# Designing a minibinder for a DUF4625 domain-containing protein

The target is a DUF4625 domain-containing protein from Hyunsoonleella.

Target sequence: MMSLKFITPLFLFILLFTHCANDDMPEEAVEIRLSNVSQFDYKNITVNSTNFEDLEAGKTSTYKTFDLAYRYGFVELEIDGATYTIQPIDYVGETPLKKGKYTYQIDANDSMEQYGKLILIFVED

Starting binder sequence: QEMSEEERERYRRTEIEQRIGYELMKKVLAKFPEYAEMLRGPLPKEEFEKLPPELQEDLIRMREELKRRLEEALQQ

This is the structural model for those sequences.
């Protein structure tokens, strides 16, 4: 039978583990979510080496935490079994995002070109 | 209900920028294919400075060329 004293140490211990895990990601982390603003379902989504859940047309994902991110990102995803990609090109003098919440709105046009279909619109939340 | 003129211009600018950017980046990656994974996203200054000097110069030139081509395209 766990006493109130024993429950208190266990609760504090759990908070410390959770706090330590989240403290690798401080309270002012960079959080990015995706918004599928296209008519297509996105599958197998990767943004800057982070995997996101599949994202139906018109839906918005949960936030994920990034140590380092920018107004642009490398995006790769599948639509109807074909891979489409955004390759960013800003590598010098780019200012990292400050800690906060952001949305990458990802649209898709009717092009079938791997690098011509997707567009990323950056939004500060 | 309809996108504003400002929103359409922002969208068009972004689309042009991404297409020109890929065209230019493809040339850099053809010269330095071993750096393709590292160059999928922007680098911190410290990591950029560790790249081979020729690659650093090519990336700076690419950014400058992107700005010129984007400005030219937007003045059309």

All structures and binding effects described here are computed, so however plausible they look, they are predictions and not measurements.

## 1. Positions 11 and 39

The first candidate puts tryptophan in place of Tyr11 in the binder's helix 1 and histidine in place of Leu39 in helix 2, and is a poorer predicted binder than the start. Trp11 still lies against target Asp107, Ile119 and Ile121 and reaches Val37, but gives up tyrosine's hydrogen bond to Asp107. Leu39 rests on target Tyr91 and hydrogen-bonds through its backbone to Gln87 and Tyr91, whereas His39 holds no lasting contact. The binder shifts, and the salt bridges it gains elsewhere apparently do not compensate.

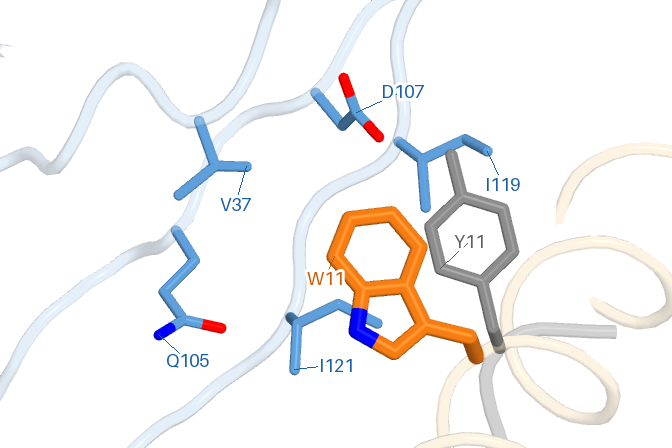
Tryptophan (orange) in place of Tyr11 (gray), with target residues in blue, including Asp107, Ile119 and Ile121. Dashes in these pictures mark polar contacts in a single prediction; the text follows the consensus of the predictions, so the two can differ.

## 2. Positions 11 and 42

Leucine in place of Tyr11, with arginine in place of Pro42 in a binder loop, is predicted to destabilize the complex severely. Arg42 extends proline's contact with target Tyr70 to Tyr72 and Pro88, and forms a salt bridge with Glu94. Leu11, however, keeps only target Ile119, and binder Gln18 loses its hydrogen bonds to the backbone of target Leu118 and Leu120. The loosening of helix 1 may outweigh the gains in the loop.

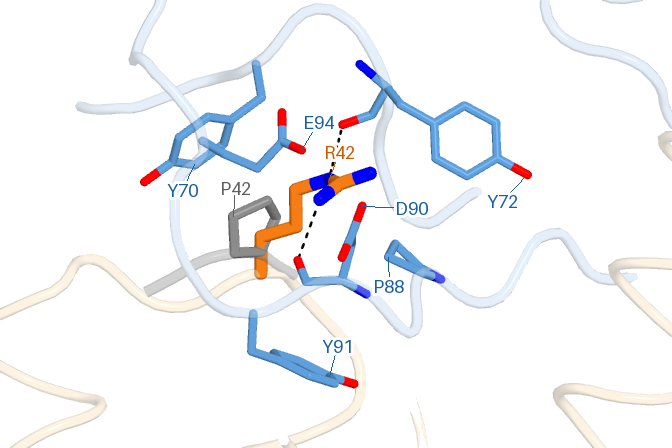
Arginine in place of Pro42, with target Tyr70, Tyr72, Pro88 and Glu94.

## 3. Positions 19 and 40

With glutamate in place of Arg19 in helix 1 and phenylalanine in place of Arg40 in helix 2, the predicted effect is strongly negative. In the starting design, Arg40 leans on target Phe74 and Arg19 has no persistent partner on the target. The candidate cannot be placed reliably, so there are no new contacts to interpret. Removing positive charge near an acidic target could be responsible.

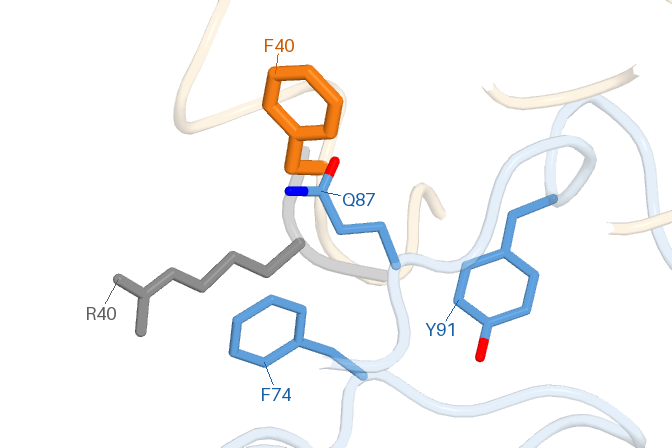
Phenylalanine in place of Arg40, with target Phe74, Gln87 and Tyr91.

## 4. Positions 42 and 59

Phenylalanine in place of Pro42 and arginine in place of Leu59, in helix 4, give a poorer predicted binder. Phe42 spreads from target Tyr70 across Tyr72, Pro88, Asp90 and Tyr91, but Arg59 only grazes the Tyr91 that leucine covers. Losing that hydrophobic contact, or proline's restraint on the loop, could explain the result. The starting design remains the best so far.

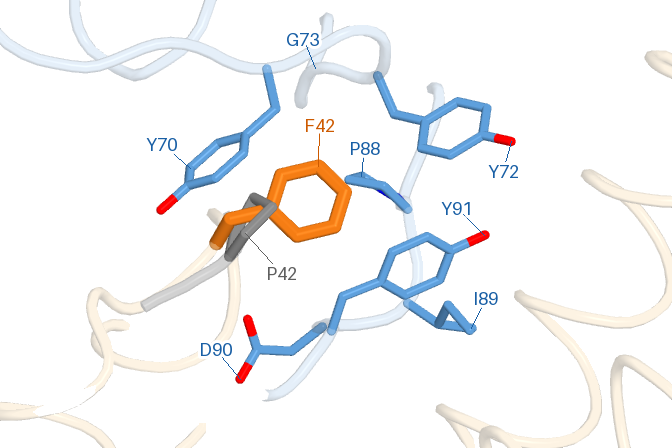
Phenylalanine in place of Pro42, with target Tyr70, Tyr72, Pro88, Asp90 and Tyr91.

## 5. Positions 25 and 41

Valine in place of Met25 in helix 1, together with histidine in place of Gly41 in the loop, is predicted to stabilize the complex. Val25 retains methionine's contacts with target Ile89 and Tyr91, though not Gln87, and His41, like glycine, hardly reaches the target. The gains lie nearby: binder Tyr22 meets target Gln87, while binder Leu43 settles on Tyr91 and makes a backbone-to-backbone hydrogen bond with Glu94. A smaller side chain at 25 or a less flexible loop may improve the seating. Both mutations are carried forward.

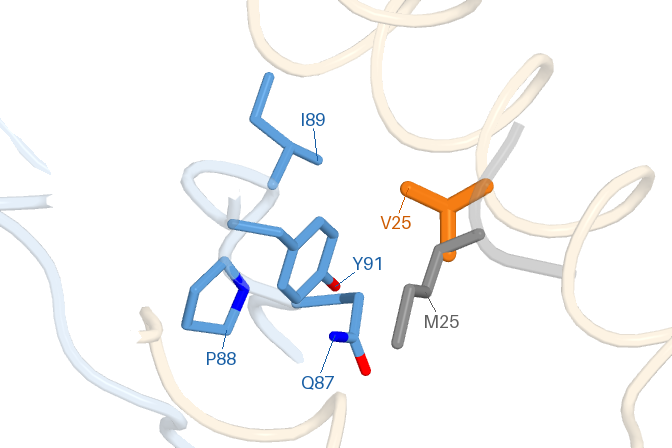
Valine in place of Met25, with target Gln87, Ile89 and Tyr91.

## 6. Positions 39 and 48

The predicted effect of valine in place of Leu39 and tyrosine in place of Phe48, in helix 3, is negative relative to the best design so far. Val39 keeps leucine's interactions with target Gln87 and Tyr91, and Tyr48 still sits on target Val92, so the mutated residues' own contacts explain little. The cost may be indirect, since binder Leu43 loses its backbone bond to Glu94 and binder Ile60 leaves Val92.

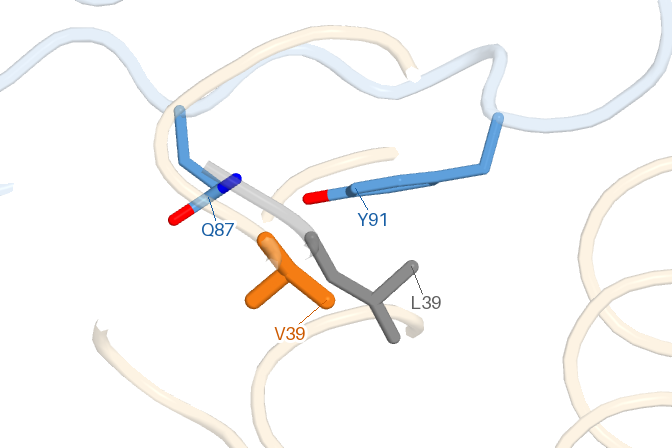
Valine in place of Leu39, with target Gln87 and Tyr91.

## 7. Positions 15 and 39

This candidate carries lysine in place of Glu15 in helix 1 and tryptophan in place of Leu39, and is predicted to destabilize the complex. Lys15 touches target Ile119 just as glutamate does. Trp39 keeps the backbone bond to target Gln87 but loses Tyr91. The binder moves, taking its Pro42 off target Pro88 and Glu94 and its Leu43 off Tyr91. The indole probably fits poorly in leucine's space.

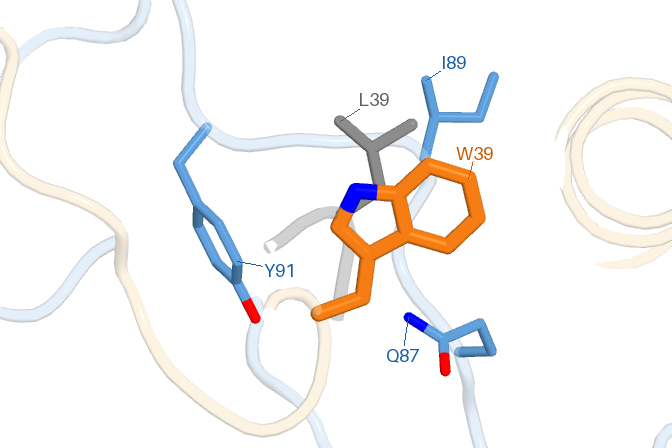
Tryptophan in place of Leu39, with target Gln87, Ile89 and Tyr91.

## 8. Positions 22 and 60

Glutamine in place of Tyr22 in helix 1 and leucine in place of Ile60 in helix 4 leave predicted binding essentially unchanged. Gln22 stays against target Gln87 but lacks tyrosine's contact with Tyr115, while Leu60 covers target Val92 as isoleucine does. Both changes seem tolerated, unless their effects cancel. Neither is retained here.

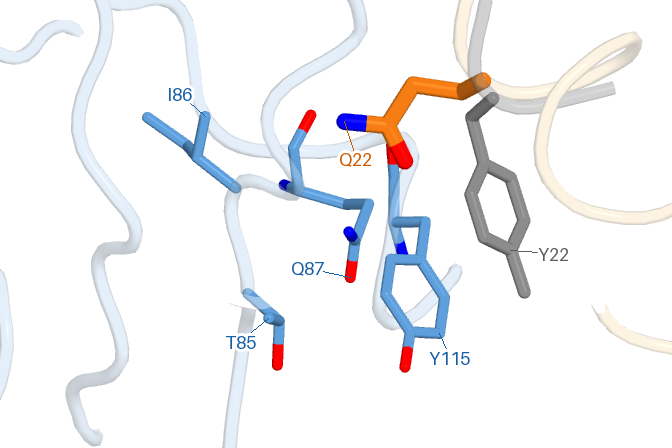
Glutamine in place of Tyr22, with target Gln87 and Tyr115.

## 9. Positions 22 and 39

A poorer predicted binder results from phenylalanine in place of Tyr22 and isoleucine in place of Leu39. Phe22 keeps target Tyr115 and lets go of Gln87. Ile39 preserves leucine's contacts, yet binder Leu43 slips off target Tyr91, while binder His41 gains contacts with Asn48 and Phe74. As with valine, branching close to the backbone at 39 may disturb the following loop, though Phe22 could also be responsible.

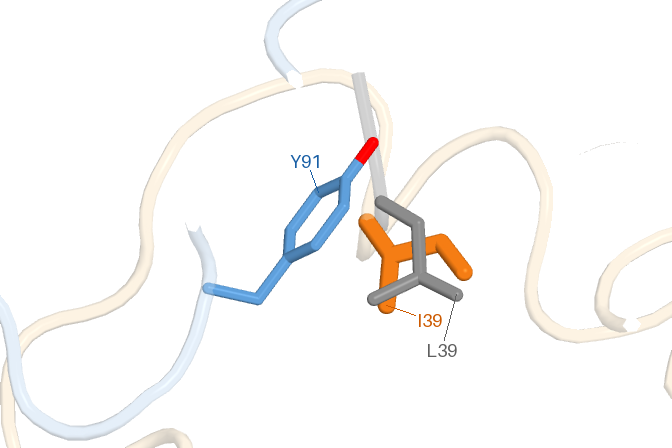
Isoleucine in place of Leu39, with target Tyr91.

## 10. Positions 11 and 45

With tryptophan in place of Tyr11 and tyrosine in place of Lys45 in helix 3, the predicted effect is negative. Tyr45 lies against target Gly93, which lysine only brushes. Trp11 again reaches target Val37 but lacks the hydrogen bond to Asp107, and binder Gln18 loses its bond to the backbone of Leu118. Seeing the Asp107 bond disappear in another poorer candidate suggests that tyrosine's hydroxyl matters more than a larger ring.

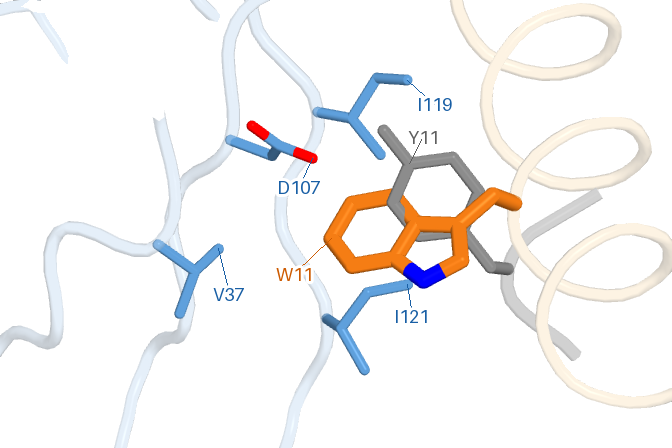
Tryptophan in place of Tyr11, with target Val37, Asp107, Ile119 and Ile121.

## 11. Positions 22 and 26

Glutamine in place of Tyr22 and glutamine in place of Lys26, a turn apart on helix 1, make a better predicted binder. Gln22 leaves target Tyr115 but now hydrogen-bonds to the backbone of Gln87. Gln26 takes over Tyr115, whereas lysine has no stable contact. Binder Gln18 comes to rest on target Leu120, though it drops its bond to Leu118, and binder Leu29 reaches Gln87. Since Gln22 brings no net gain in candidate 8, the glutamines may work as a pair. This becomes the best design so far.

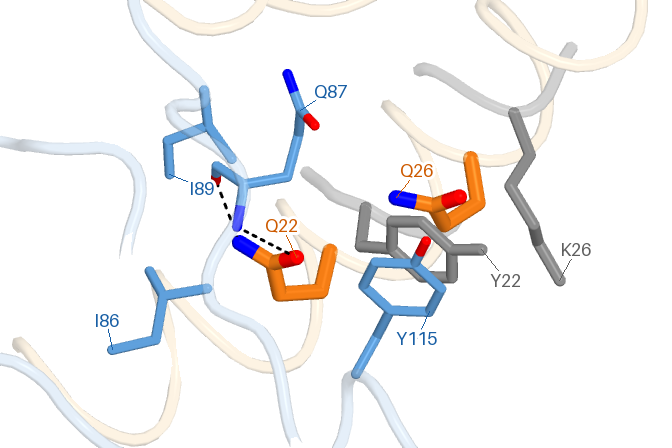
Glutamines in place of Tyr22 and Lys26, with target Gln87 and Tyr115.

## 12. Positions 22 and 25

Asparagine in place of Gln22 and methionine in place of Val25 are together predicted to destabilize the complex. The shorter Asn22 hydrogen-bonds to the backbone of target Tyr115 instead of Gln87. Met25 touches target Gln87 and Tyr91 but misses Ile89, and binder Leu43 loses its backbone bonds to Gly93 and Glu94. This fits the idea that a compact residue at 25 helps the loop seat, although the two mutations cannot be separated.

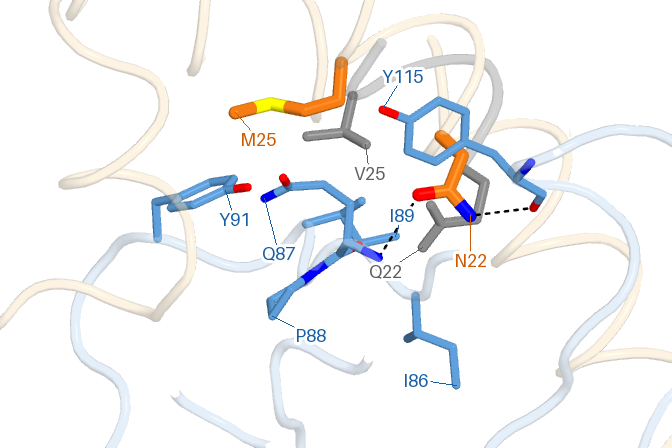
Asparagine in place of Gln22 and methionine in place of Val25, with target Gln87, Ile89, Tyr91 and Tyr115.

## 13. Positions 18 and 48

Valine in place of Gln18 in helix 1, combined with tryptophan in place of Phe48, yields a much poorer predicted binder. Gln18 lies against target Tyr72 and Leu120 and hydrogen-bonds to the Leu120 backbone. Valine's side chain cannot make that bond and touches only Ile119. Trp48 stays on target Val92, but binder Ile60 loses that contact and binder Leu43 loses its backbone bonds. Both ends of the interface appear to suffer.

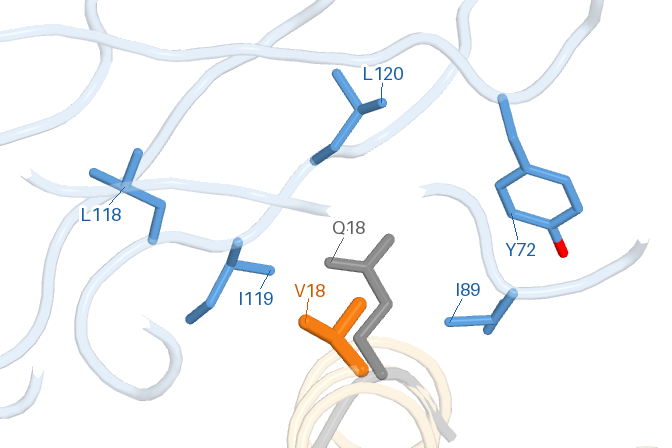
Valine in place of Gln18, with target Tyr72, Ile119 and Leu120.

## 14. Positions 14 and 39

The predicted effect is negative for isoleucine in place of Thr14 in helix 1 with tyrosine in place of Leu39. Ile14 simply keeps threonine's contact with target Ile121. Tyr39 moves onto target Asp90, giving up Tyr91 and the backbone hydrogen bonds. As with histidine and tryptophan here, the binder is displaced, and its Val25 also leaves Tyr91. Rings seem unsuited to position 39.

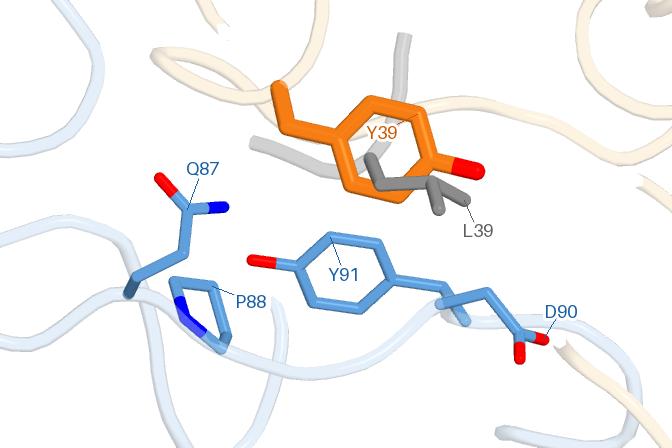
Tyrosine in place of Leu39, with target Gln87, Asp90 and Tyr91.

## 15. Positions 25 and 48

Aspartate in place of Val25 and tryptophan in place of Phe48 are predicted to destabilize the complex greatly. Asp25 stays by target Ile89 and trades packing on Tyr91 for a hydrogen bond, while binder Gln22 loses its hold on Gln87. Putting a carboxylate against this hydrophobic patch is probably costly. Trp48 still meets target Val92, but it also appears in candidate 13 and may share the blame.

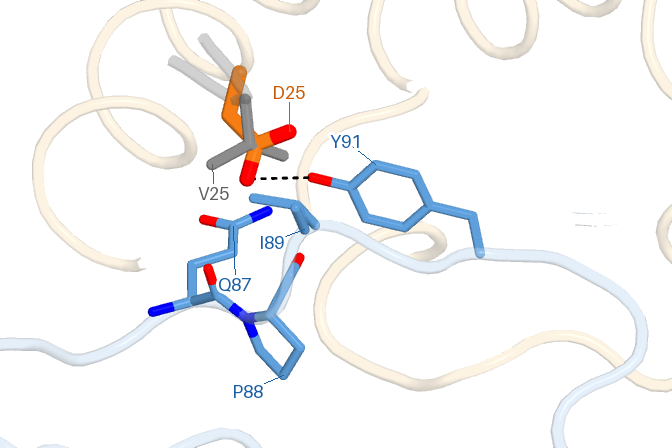
Aspartate in place of Val25, with target Gln87, Ile89 and Tyr91.

## 16. Positions 17 and 44

With arginine in place of Glu17 in helix 1 and alanine in place of Pro44 in the loop, the predicted effect is positive. Glutamate's hydrogen bond to target Tyr72 gives way to a salt bridge between Arg17 and target Asp90, with the long side chain also lying on Ile89. Ala44, like proline, only skims the target. The charge reversal is the likelier source of the gain, though it is not tested alone. Both mutations are kept.

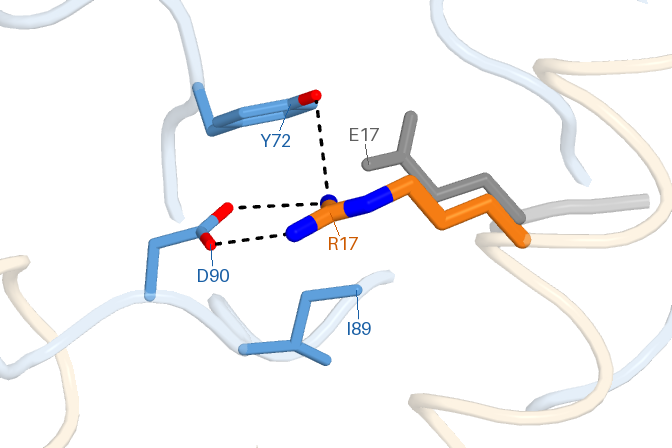
Arginine in place of Glu17, with target Tyr72, Ile89 and Asp90.

## The best design and what the target favors

Candidate 16 is the best overall and a far better predicted binder than the start, with a confidently modelled interface. Its new residues are Arg17, Gln22, Val25, Gln26, His41 and Ala44.

Final binder sequence: QEMSEEERERYRRTEIRQRIGQELVQKVLAKFPEYAEMLRHPLAKEEFEKLPPELQEDLIRMREELKRRLEEALQQ

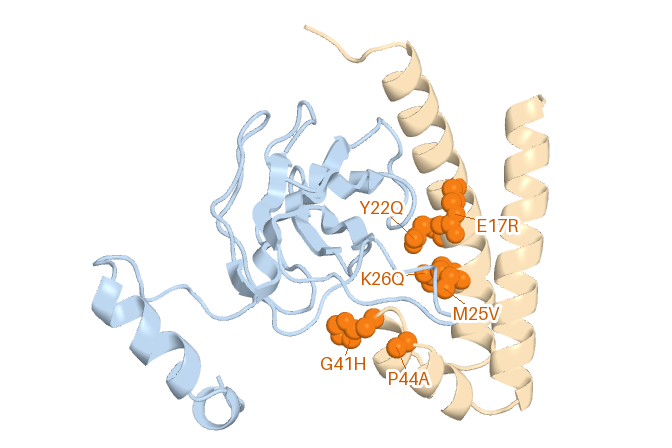
The final complex, with the target in pale blue, the binder in pale orange and side chains that differ from the start as orange spheres.

Along the target's strands, the predictions favor tyrosine at binder position 11, bonding to Asp107 and covering Ile121, and glutamine at 18, bonding to the Leu120 backbone. Further along helix 1 they favor a long, positive side chain at 17 for target Asp90, and glutamines at 22 and 26 for the Gln87 backbone and the Tyr115 ring.

Around the target's Ile89, Tyr91 and Val92, they favor well-fitted hydrophobic residues from the binder: valine at 25, leucine at 39, 43 and 59, phenylalanine at 48, and isoleucine or leucine at 60. The best design also keeps Arg40 against target Phe74, Pro42 in its loop, and the backbone hydrogen bonds from positions 39 and 43.

Because the mutations come in pairs, individual effects remain inferences. Still, the predictions argue against replacing Tyr11 or Gln18, putting rings or β-branched residues at 39, placing charge at 25 or 59, and enlarging 42 or 48. Extra contacts from a bigger side chain do not by themselves make a better predicted binder.